Student: The target is a DUF488 family protein from a Nitrosopumilales archaeon: MIKTKSIYDKKEDIDGTRILITRFYPRGIRKENFDRWYRDLSPSVSLLKNLKDGKITRSIFFQFFCSDLRKNAKAMEICKKLAVESQDKNITLLCYEKEEIFCHRHYVKQICEHELSKLQPIEFRKDKKTIIDFLN

The starting design is an 89-residue minibinder: SQLRRILRRYQDIYDFLLKMGDDHPELRDELADVFKQLADVLARIIQAGSASAEDKARFLELFRQKEDVLKRMKEENGPLQFIIETFFN

Computed backbone of the complex, before any changes:
């Protein structure tokens, strides 16, 4: 399963593989807290600055983030790999924001879950006839 | 089971859409409502152990409504590219 969590929340065994997806290293966090760090799954420095400076809205920020991610072949390959791995274990995507705060980790989760859905039986992604037969 | 996995996926999409906030609330709220209703129909089918003709008809209409909302979101520039890429490509 793909999960989302704050890097500052308590580490738990149910987190499985803990993956940092921040641009910069989080202050006060030891290397033992996480297993991997994929900067390619984080917003760019310029995109973060534009949001912080109020030059773009949060809606525009997430649009550009998703567009940039989809155009980044390395990032998309990582998402596909995580989708495959999430079939056998929990993967937790970590960023700075508290759990209640919506951030880019929630978009990365949805992209990974979409890539995972492509590994499912093809019938469910077909026309309404196939869906009706599946419900039977 | 595949039905339980799809139910969980629809519930997860519903929760995601609620967490997105208010940037485009009209279409987002409409889409979230459709995913909630799709999840409710699947939960009813799983609990019953079979899909009635009424359940099948309702699921198909909700699936059509989902397609319609996504088409309208696609036509509204901006946030829709990530939604399309997240849910349909």

Where do they meet?

Tutor: All structures and outcomes here are computed, not measured. On binder helix 1, Phe16 nestles among target Phe102, His106, Tyr107 and Gln110, Asp12 forms a salt bridge with target Lys109, and Leu3 touches target Phe134. Helix 3 covers target Ile131 and Ile132, while helix 4 reaches target Cys66 and His114.

Student: Call the best binder so far the parent. What does the first step, Phe16Met + Asp23Thr, do to it?

Tutor: The variant scores far below the parent. No reliable pose emerges, so its contacts are unknown. Flexible methionine may fill the site beside target Tyr107 less well than a ring, but the loop replacement, where Asp23 grazes target Ser59, could contribute.

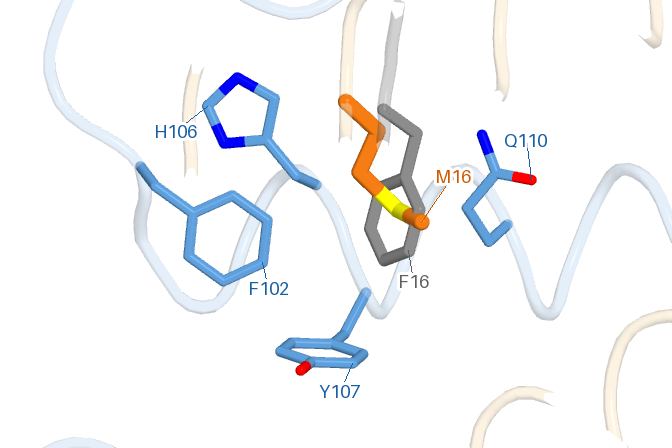
Phe16Met, with the old side chain gray, the new one orange, and target Phe102, His106, Tyr107 and Gln110 blue. Throughout, dashed lines are the polar contacts of just the one model drawn; the description keeps to bonds found in a majority of the models.

Student: What about Arg5Met + Ile13Glu?

Tutor: Predicted binding is far worse, with no dependable placement. Methionine cannot reproduce the arginine side chain's hydrogen bonding to target Gln120, and glutamate puts a charge where Ile13 skims target Gln110. Either could hurt.

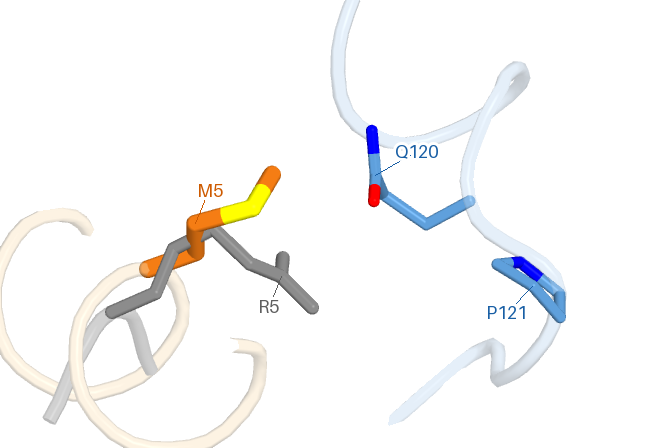
Arg5Met beside target Gln120 and Pro121.

Student: And Gln2Glu + Phe16Arg?

Tutor: This scores far below the parent, and its pose is uncertain. Binder Gln2 only brushes target Phe134, so the likelier cost is putting charged arginine into the target's aromatic patch.

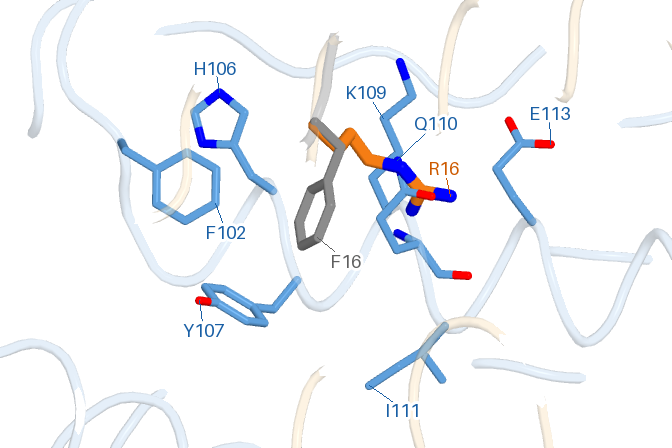
Phe16Arg, laid onto the parent's pose, near target Phe102, His106 and Tyr107.

Student: How does Arg5Phe + Gln81Asn fare?

Tutor: It is predicted to bind better and becomes the parent. Position 5 trades its hydrogen bond to target Gln120 for broader packing across Leu116, Ser117 and Gln120. The backbone bond to target His114 also shifts from binder Thr86 to Phe87. Loop residue 81 makes no lasting contact either way, so the new ring is the plausible, though unisolated, cause.

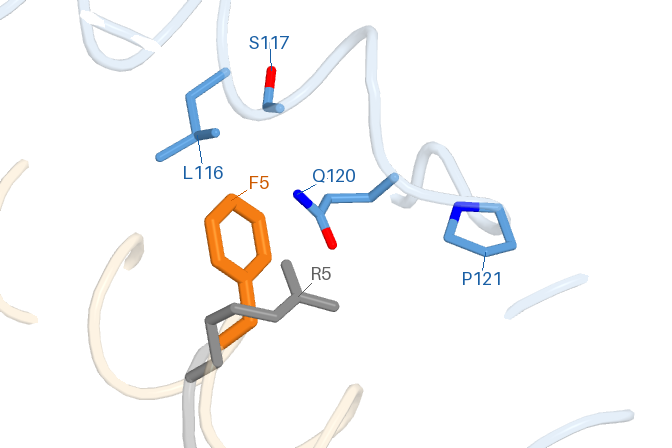
Arg5Phe beside target Leu116, Ser117 and Gln120.

Student: What happens with Gln2Ala + Phe87Tyr?

Tutor: It scores about level with the parent, which stays. Alanine gives up most of Gln2's packing against target Pro121, Ile122 and Phe134. On helix 4, residue 87 leaves target Tyr107 and Gln110, instead hydrogen-bonding to Arg70 and touching Ile111 and His114. Gains and losses may cancel.

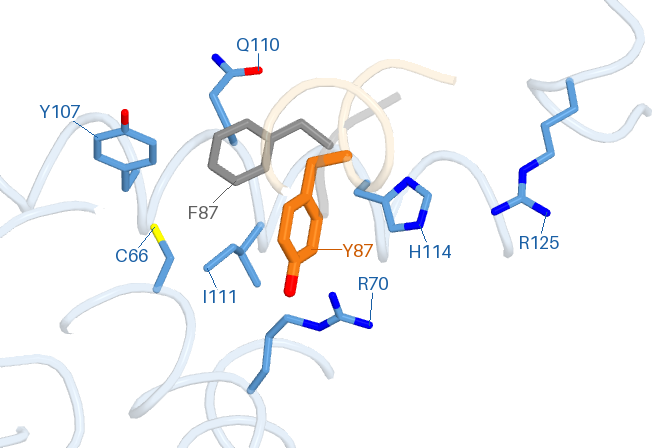
Phe87Tyr among target Arg70, Tyr107, Ile111 and His114.

Student: And Phe16Tyr + Met20Leu?

Tutor: That pair is predicted to bind far worse, and no trustworthy complex results. Both original residues rest against target Phe102. An added hydroxyl or a branched leucine might fit poorly there, but this step cannot separate them.

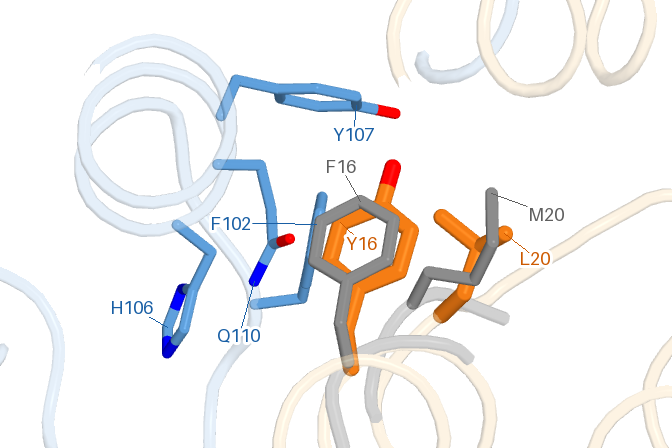
Phe16Tyr + Met20Leu near target Phe102, His106 and Tyr107.

Student: What does Phe5Leu + Arg9Asn do?

Tutor: It falls far below the parent, without a credible pose. Leucine offers less surface to target Leu116 and Ser117, while asparagine is probably too short to copy Arg9, which hydrogen-bonds to target Gln110 and lies against Glu113.

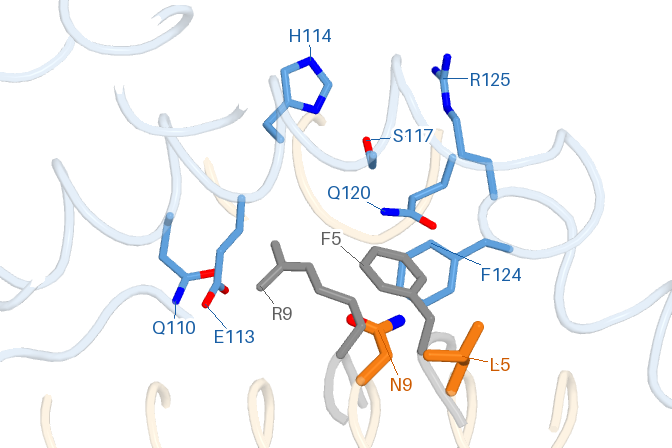
Phe5Leu + Arg9Asn near target Gln110, Glu113, Ser117 and Gln120.

Student: How about Gln2Phe + Leu3Tyr?

Tutor: Modelled binding is worse. At the start of helix 1, residue 2 keeps target Phe134 but exchanges Pro121 and Ile122 for Phe124. Tyrosine retains leucine's packing with target Phe134 and Leu135 and adds hydrogen bonds to their backbone. These contacts do not explain the decline.

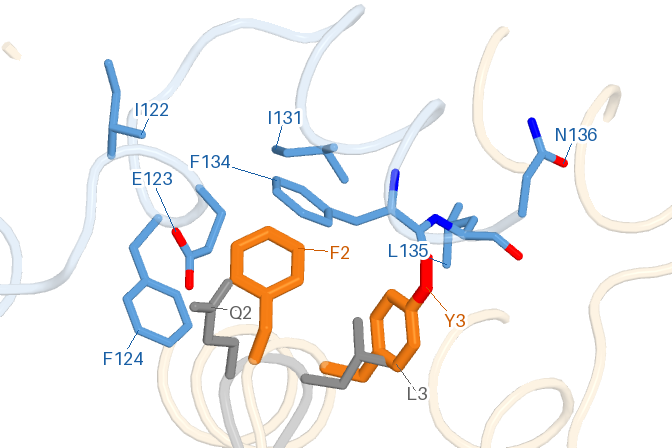
Gln2Phe + Leu3Tyr beside target Phe124, Phe134 and Leu135.

Student: And Phe16Arg + Asp23Thr?

Tutor: The result scores far below the parent and cannot be placed reliably. Binder Asp23 has only a glancing contact with target Ser59 to lose. Arginine at 16 fares badly with different companions, which points toward the lost ring or the added charge.

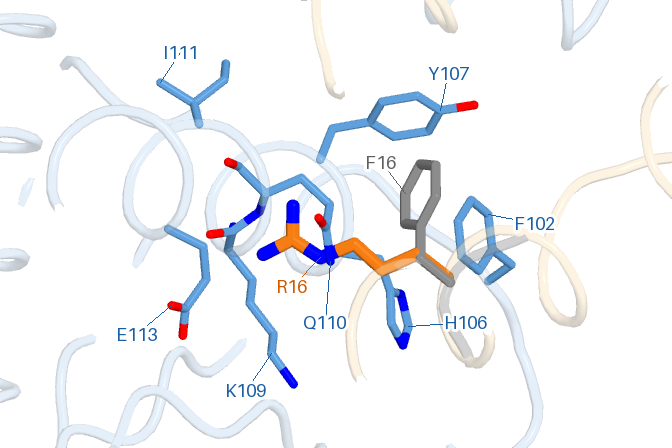
Phe16Arg, overlaid on the parent's pose, with target Phe102, Tyr107 and Gln110.

Student: What comes of Phe5Lys + Glu67Asp?

Tutor: Far worse predicted binding, with no settled pose. Lysine may cover target Leu116 and Ser117 poorly, although the starting design tolerates arginine there, so charge alone is an incomplete explanation. Shortening Glu67, which on helix 3 just reaches target Lys128, may also matter.

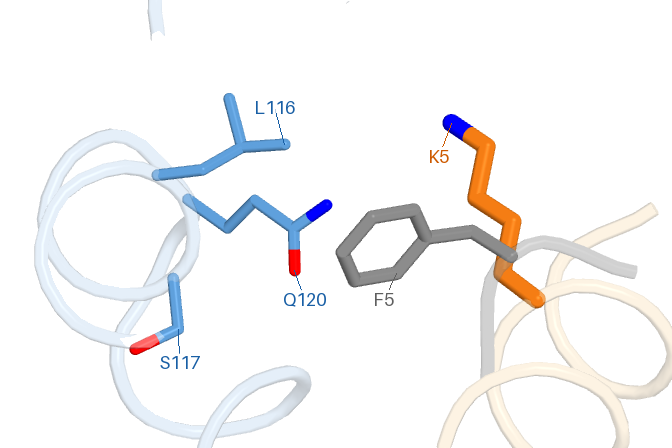
Phe5Lys next to target Leu116, Ser117 and Gln120.

Student: And Leu3Gln + Phe87Leu?

Tutor: This scores far above the parent and takes its place. Gln3 loses leucine's contact with target Leu135 but stays against Phe134 and hydrogen-bonds to its backbone. Leu87 keeps the packing with target Tyr107 and Gln110 and the backbone bond to His114, and adds Ile111, perhaps because a compact aliphatic group seats more snugly. Binder Ile6 also moves from target Phe124 to Gln120, Ile122 and Phe134. Neither replacement can be credited alone.

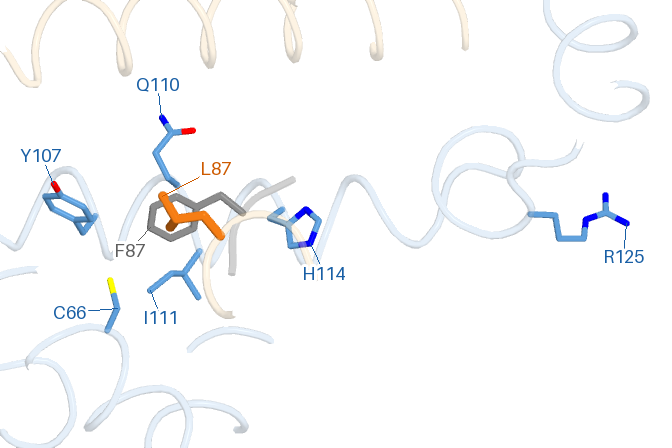
Phe87Leu among target Tyr107, Gln110, Ile111 and His114.

Student: What about Phe63His + Leu87Trp?

Tutor: It is expected to bind far worse. On helix 3, the more polar histidine keeps target Ile131 but loses Ile122 and Lys126. Tryptophan merely grazes target Gln110 and His114, suggesting it is too bulky for leucine's niche.

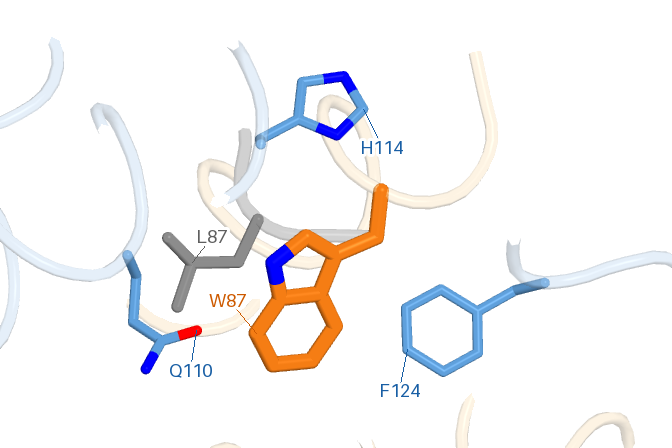
Leu87Trp, with the parent laid onto the new pose, near target Gln110 and His114.

Student: How does Ile6Thr + Phe16Lys do?

Tutor: It lands far below the parent, with no convincing pose. Both replacements make helix 1's packing face more polar, plausibly costing Ile6's fit against target Ile122 and Phe134 and Phe16's fit in the aromatic patch.

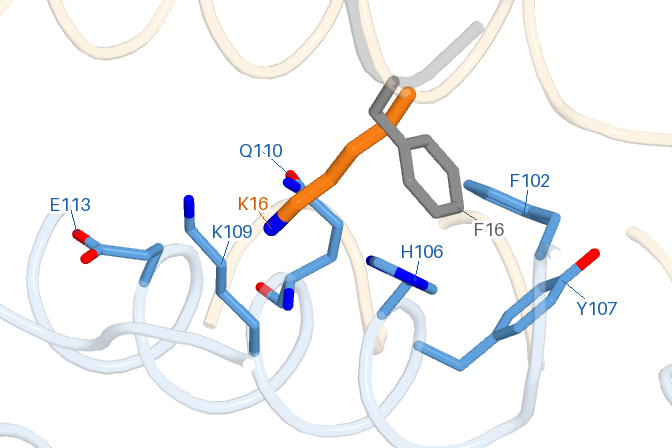
Phe16Lys, placed on the parent's pose, near target Phe102, His106 and Tyr107.

Student: And Leu42Arg + Phe82Trp?

Tutor: Binding is predicted to be far worse, and the arrangement is unresolved. Arginine brings charge to where helix 2 meets target Phe134. Tryptophan may crowd helix 4's seat on target Gln63, Cys66 and Ser67.

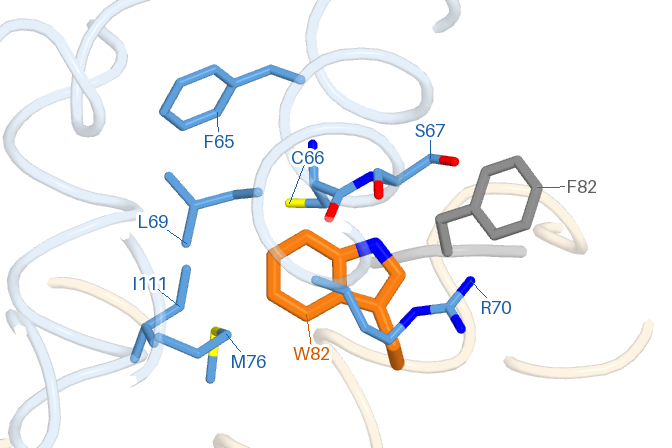
Phe82Trp, laid onto the parent's pose, beside target Cys66, Ser67 and Arg70.

Student: What does Phe63Trp + Leu87Tyr give?

Tutor: A design scoring far below the parent. Residue 63 retains only target Ile131, and residue 87 only target Gln110. Binder Lys66 also loses its salt bridge to target Glu123. Extra bulk may unseat these helices, though Tyr87 appears in an earlier neutral step and is not necessarily to blame.

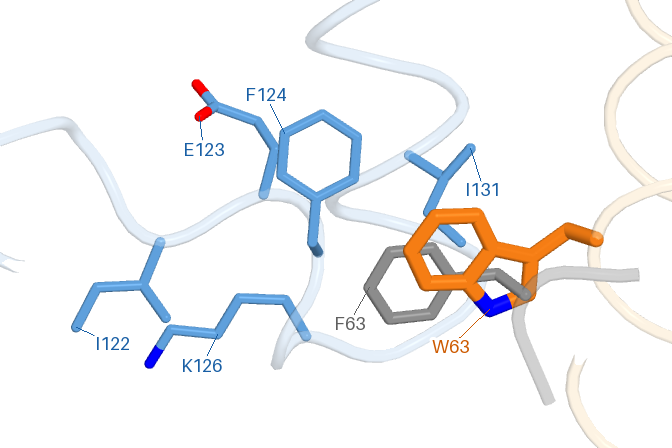
Phe63Trp near target Ile122, Lys126 and Ile131.

Student: And Leu80Ser + Phe88Met?

Tutor: That scores below the parent. In the loop, serine touches target Gln63 more than leucine does, but Met88 lacks Phe88's backbone bond to target His114, which binder Thr86 now bonds to. Binder Tyr10 also loses its hydrogen bond to target Glu123, suggesting a wider shift.

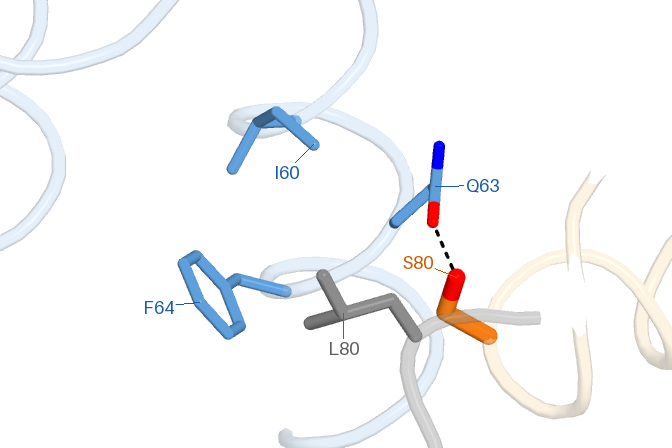
Leu80Ser beside target Ile60, Gln63 and Phe64.

Student: Which design is best overall?

Tutor: The one carrying Leu3Gln + Arg5Phe + Gln81Asn + Phe87Leu, predicted to bind far better than the start: SQQRFILRRYQDIYDFLLKMGDDHPELRDELADVFKQLADVLARIIQAGSASAEDKARFLELFRQKEDVLKRMKEENGPLNFIIETLFN

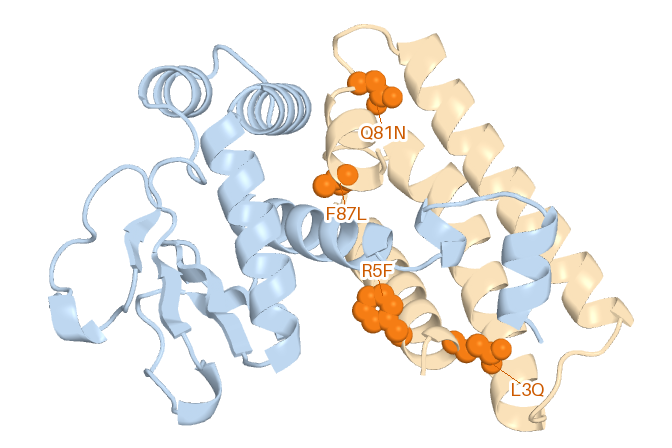
The final complex, with the target pale blue, the binder pale orange and side chains differing from the start as orange spheres.

Student: So what does this target want from a binder?

Tutor: The predictions favor closely fitted nonpolar side chains flanked by polar links. On helix 1, that means Phe16 against target Phe102, His106 and Tyr107, Phe5 over target Leu116, and Ile6 by target Ile122. Gln3, Arg9 and Asp12 supply polar partners for the target's Phe134 backbone, Gln110 and Lys109, respectively. Elsewhere they favor Phe63 by target Ile131, Phe82 by target Cys66, and compact Leu87 by target Ile111, with the neighboring backbone bonded to target His114.

They disfavor variants that replace Phe16, even conservatively, put charge in place of Phe5 or Leu42, or introduce tryptophan at 63, 82 or 87. Because the replacements come in pairs, each single-position preference remains an inference.